Client: The target is a bacterial Imm33 domain-containing immunity protein, and my binder is an antibody Fv.

Target: MNKKFKLSADEIGPVATGFGSCFASDHITVEGRKVGFMYREAPDNELDSGWRFLSGLETQEYLDNPDHLSIYDVNTIANYDASIAKHLTASVGSAFAKAENGEFIEEAAPSDPDA

Starting design: VH: EVQLVESGGGLVQPGGSLRLSCAASGFTLSKFGMNWVRQAPGKGLEWVGEIRNIRGEITTHYAESVKGRFTISRDDSKNSLYLQMNSLKTEDTAVYYCARRYYPHEDPAYEDYYMDPWGQGTTVTVSS VL: DIVMTQTPLSLSVTPGQPASISCKSSQSLRYFPGFNKLNWVLQKPGQSPQRLIYEASNRLSGVPDRFSGSGSGTDFTLKISRVEAEDVGVYYCMQEREGMTFGQGTKLEIK

Where does the antibody sit?

Consultant: Across target strands bearing F23 and L69 to D73, and an acidic target loop running from P43 to L47. Numbering is sequential along each chain, not by an antibody scheme. Every structure and binding effect discussed here is a computational prediction, not a measurement.

Client: Heavy-chain Y103, in CDR-H3, lies against target N45, E46 and L47 and hydrogen-bonds to E46. Is Y103F good or bad for binding?

Consultant: Bad, with a large predicted loss. The variant has no reliable modelled placement, so contacts cannot tell us what removing the hydroxyl does. The starting design remains the parent.

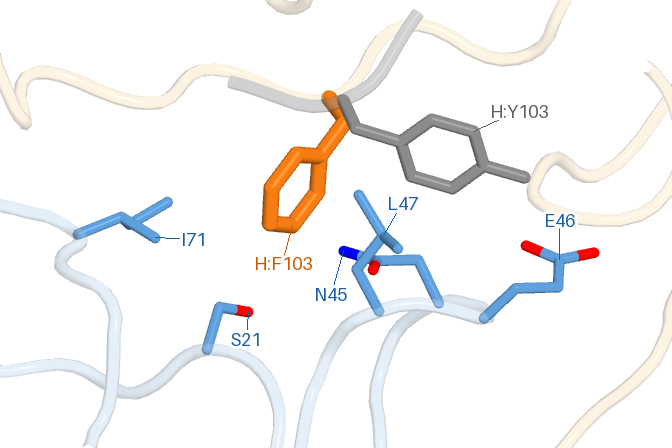
Heavy-chain Y103F with target S21, N45, E46, L47 and I71, showing the old side chain gray, the new one orange and target residues blue. Dashes in these pictures mark polar contacts in a single prediction; the text goes by what most predictions agree on, which may be fewer bonds.

Client: Heavy-chain H105 touches target Y72 and D73, bonding to the D73 backbone, while light-chain S57 in CDR-L2 has no stable contact. Does H105S/S57R retain less affinity than the parent?

Consultant: No, it is predicted to hold far more, and becomes the parent. The serine hydrogen-bonds to the target I71 backbone, and the arginine forms a salt bridge with target D67. A compact polar group at the strand and an added charge pair could both help, but their shares cannot be separated.

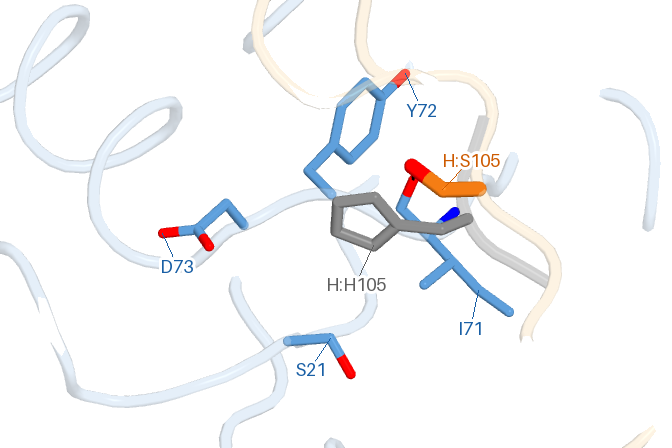
Heavy-chain H105S with target S21, I71, Y72 and D73.

Client: Heavy-chain A109, in CDR-H3, rests on target A9 and I12. Compared with the parent, does A109N improve binding?

Consultant: No, predicted binding declines. Asparagine keeps target A9 but loses I12, and its polar amide probably suits this nonpolar patch poorly.

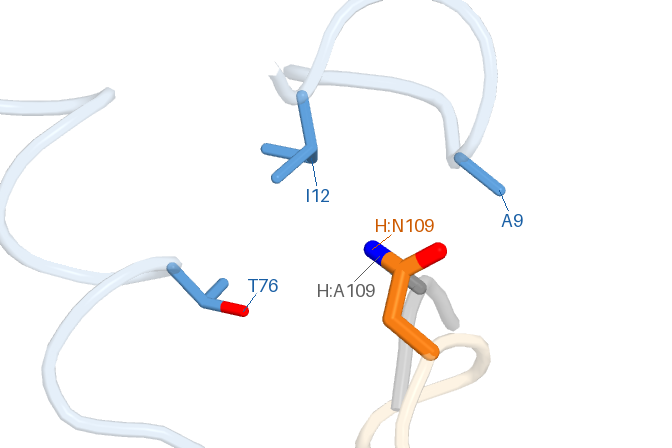
Heavy-chain A109N with target A9, I12 and T76.

Client: I'm tempted to drop heavy-chain A109L, at that same patch. Would I miss a better binder?

Consultant: No, drop it; predicted binding falls steeply. Leucine touches both target A9 and I12, and a few contacts appear elsewhere, but heavy-chain Y110 loses its hydrogen bond to target N75. With both replacements faring poorly, size may matter more here than polarity.

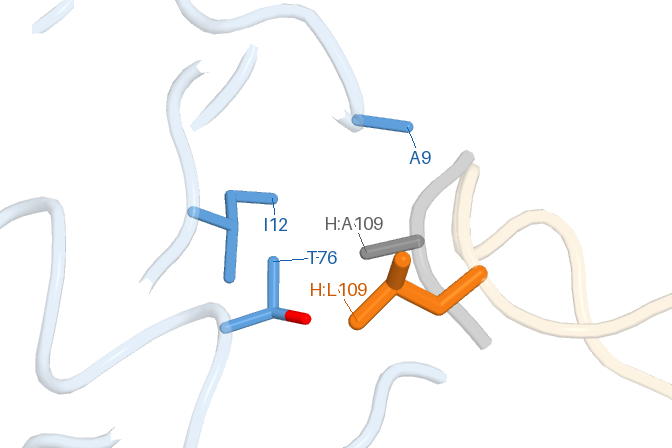
Heavy-chain A109L with target A9, I12 and T76.

Client: Heavy-chain R55, in CDR-H2, leans on target P43 but sits near the like charge of target R40. Does R55G give better affinity?

Consultant: No, poorer predicted affinity. Glycine makes no lasting contact, and other contacts shift, with heavy-chain F32 leaving target L47. Lost packing and a looser loop may outweigh any relief from repulsion.

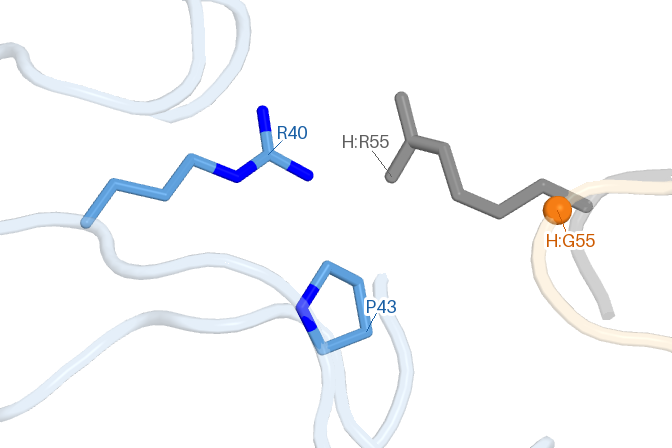
Heavy-chain R55G with target R40 and P43.

Client: Heavy-chain Y114 in CDR-H3 has no consistent target contact, and light-chain G34 in CDR-L1 just grazes target P66. Is Y114N/G34P likely to reinforce the interaction?

Consultant: No, it is predicted to undermine it severely. Proline meets target D64 and P66, while the asparagine stays out of steady contact. The tyrosine might support its own loop, or proline might strain CDR-L1; this pair cannot distinguish the two.

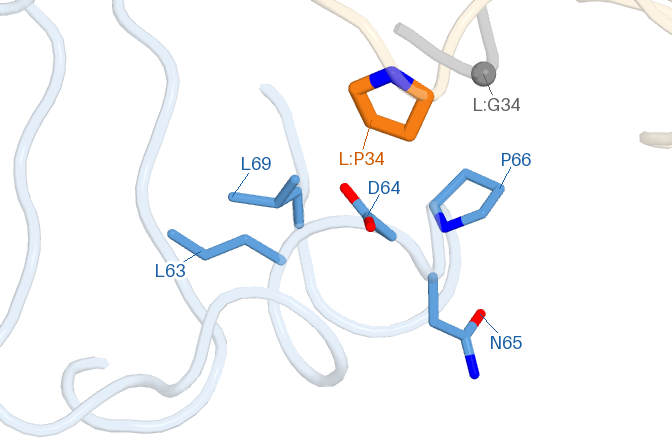
Light-chain G34P with target L63, D64, N65, P66 and L69.

Client: In the H105S/S57R parent, heavy-chain Y103 still touches target N45, E46 and L47 and bonds to E46. Good or bad for binding here: Y103F?

Consultant: Good, by prediction, and it joins the parent. Phenylalanine gives up target E46, keeps N45 and L47, and adds S21 and I71. Heavy-chain R52 also gains a bond to the target D44 backbone. Since this mutation fares badly in the starting design, context matters: perhaps the smaller heavy-chain S105 lets the ring settle toward target I71.

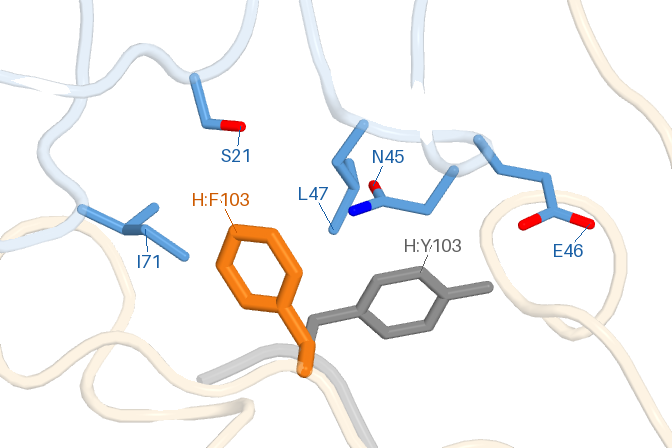
Heavy-chain Y103F with target S21, N45, E46, L47 and I71.

Client: Heavy-chain K31, in CDR-H1, now touches target L47. Does K31E retain less affinity than the parent?

Consultant: No, it is expected to hold more, and is carried forward. Glutamate touches the same target L47, so the contacts do not explain the gain.

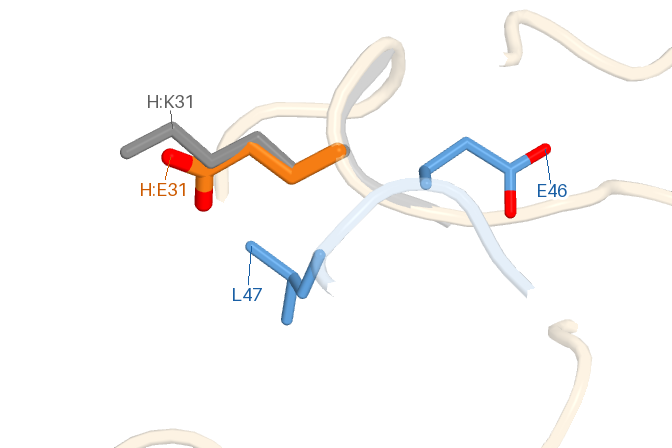
Heavy-chain K31E with target E46 and L47.

Client: Heavy-chain Y110 in CDR-H3 lies against target S21 and D73, hydrogen-bonding to D73 and the S21 backbone. Light-chain G34 still grazes target P66. Does Y110L/G34P improve binding over the parent?

Consultant: No, predicted binding declines. Leucine touches target Y72 and D73 without either hydrogen bond, while proline spreads over target L63 to P66 and L69. The missing bonds are a plausible cause, though the pair alone cannot establish that.

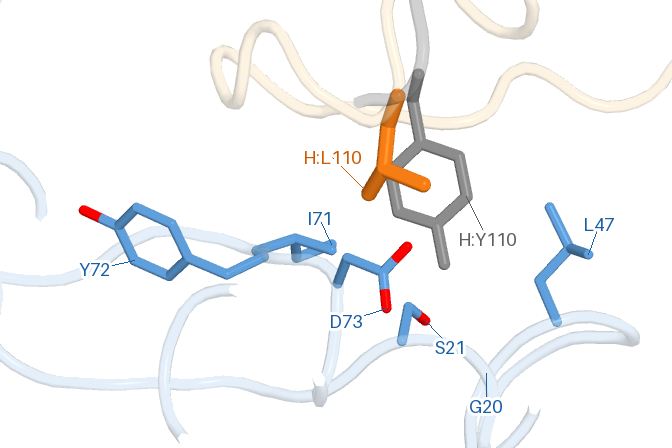
Heavy-chain Y110L with target G20, S21, L47, I71, Y72 and D73.

Client: Heavy-chain E106, also in CDR-H3, touches target M1, and heavy-chain Y110 has those two bonds. Would dropping E106A/Y110L mean missing a better binder?

Consultant: No, drop it; computed binding is far weaker. Alanine only brushes target M1, F5, S70 and I71, and leucine again lies on target Y72 and D73 without the bonds. Weakening two holds on one loop may compound the cost.

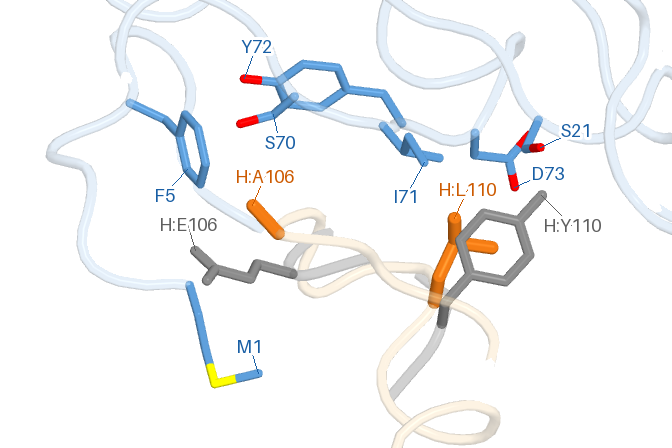
Heavy-chain E106A/Y110L with target M1, F5, S21, S70, I71, Y72 and D73.

Client: Light-chain P33, in CDR-L1, makes only glancing contact with target L63 and L69. Does P33L give better affinity?

Consultant: No, poorer modelled affinity. Leucine settles against target F23 and L69 and hydrogen bonds appear elsewhere, but heavy-chain F103 loses target S21 and N45, and heavy-chain Y110 loses its bond to S21. Proline's rigidity may help seat the wider interface.

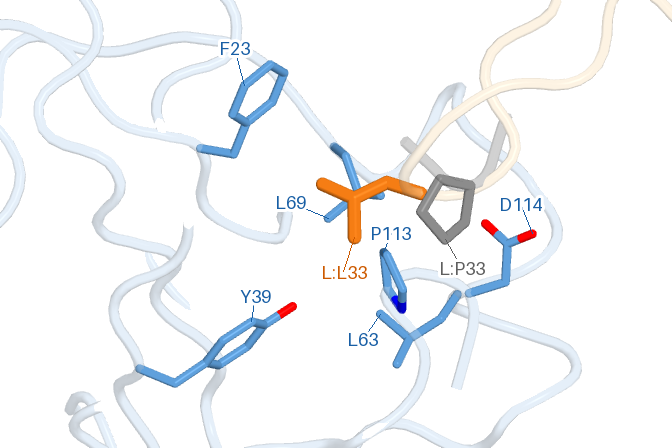
Light-chain P33L with target F23, Y39, L63 and L69.

Client: Heavy-chain A109 now skims target D73 and T76, as light-chain P33 does target L63 and L69. Is A109N/P33L likely to reinforce the interaction?

Consultant: No, it is predicted to weaken it greatly. Asparagine hydrogen-bonds to target T76 and leucine touches target L69, but light-chain Y31 and F32 lose target F23 and L69, respectively. Each mutation is unfavorable alone, A109N on an earlier parent, so their costs may accumulate.

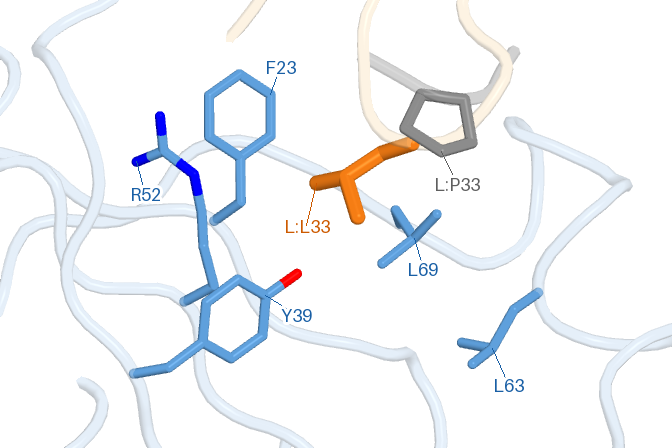
Light-chain P33L with target F23, Y39, R52, L63 and L69.

Client: Take heavy-chain Y110 by itself, with its bonds to target S21 and D73. Is Y110L good or bad for binding?

Consultant: Bad, the prediction says. Leucine contacts target Y72 and D73, but its side chain cannot hydrogen-bond, which probably explains the loss. This mutation could account for the Y110L/G34P decline, while the steeper fall of E106A/Y110L suggests an extra cost from heavy-chain E106A.

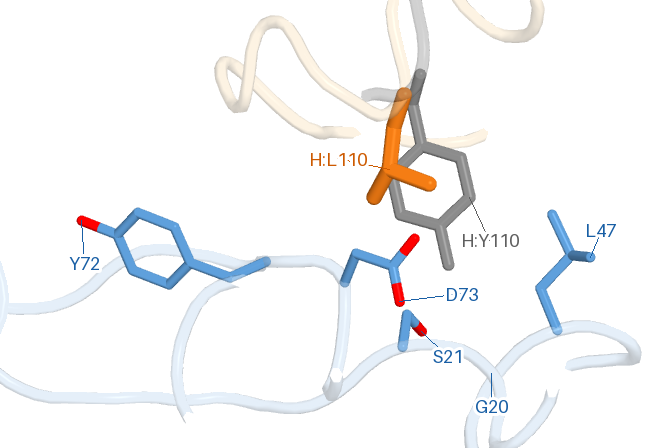
Heavy-chain Y110L with target G20, S21, L47, Y72 and D73.

Client: Light-chain G34 scarcely reaches target P66. Does G34P alone retain less affinity than the parent?

Consultant: No, predicted affinity is about the same, and the parent stays. Proline covers target L63 to P66 and L69, while light-chain F32 loses target L69, perhaps an even trade. That points toward heavy-chain Y114N as the problem in Y114N/G34P, although the parent differs and Y114N is never examined alone.

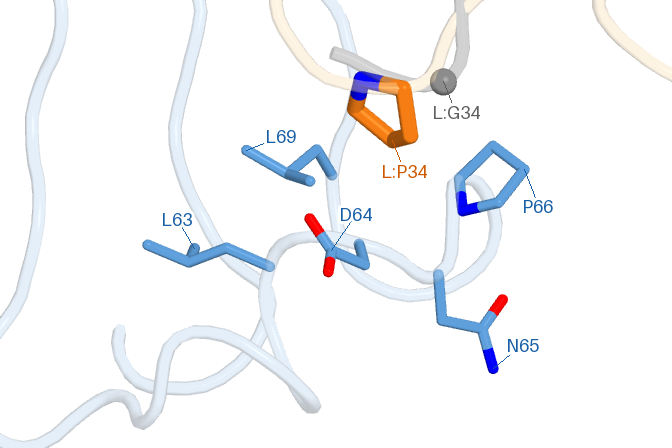
Light-chain G34P with target L63, D64, N65, P66 and L69.

Client: Which design comes out best overall?

Consultant: The one carrying heavy-chain K31E/Y103F/H105S and light-chain S57R. It is predicted to bind far better than the start, with a confidently modelled interface.

Final design: VH: EVQLVESGGGLVQPGGSLRLSCAASGFTLSEFGMNWVRQAPGKGLEWVGEIRNIRGEITTHYAESVKGRFTISRDDSKNSLYLQMNSLKTEDTAVYYCARRYFPSEDPAYEDYYMDPWGQGTTVTVSS VL: DIVMTQTPLSLSVTPGQPASISCKSSQSLRYFPGFNKLNWVLQKPGQSPQRLIYEARNRLSGVPDRFSGSGSGTDFTLKISRVEAEDVGVYYCMQEREGMTFGQGTKLEIK

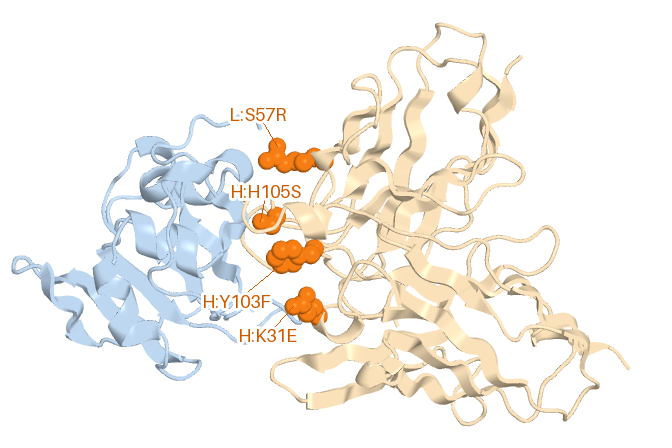
The whole final complex, with the target pale blue, the binder pale orange and side chains that differ from the start as orange spheres.

Client: What does this target want from a binder?

Consultant: The predictions favor positive side chains placed against particular acids: heavy-chain R52 at target E46, heavy-chain R101 and light-chain K37 at target D44, and light-chain R57 at target D67. Positive charge is not favored everywhere, since glutamate beats lysine at heavy-chain 31.

They also favor aromatic rings on the nonpolar patches. Light-chain Y31, F32 and F35 gather around target F23, and heavy-chain F103 spans target L47 and I71, though it helps only with H105S/S57R in place. Along target I71 to T76, the favored design offers hydrogen bonds from a small heavy-chain S105, from heavy-chain D107 and from heavy-chain Y110, whose tyrosine links target S21 and D73.

They argue against enlarging heavy-chain A109, stripping heavy-chain R55, or putting leucine at heavy-chain 110 or light-chain 33, and less directly against replacing heavy-chain E106 or Y114. Extra contacts alone do not ensure better predicted binding, and a mutation rejected on one parent can be favored on another.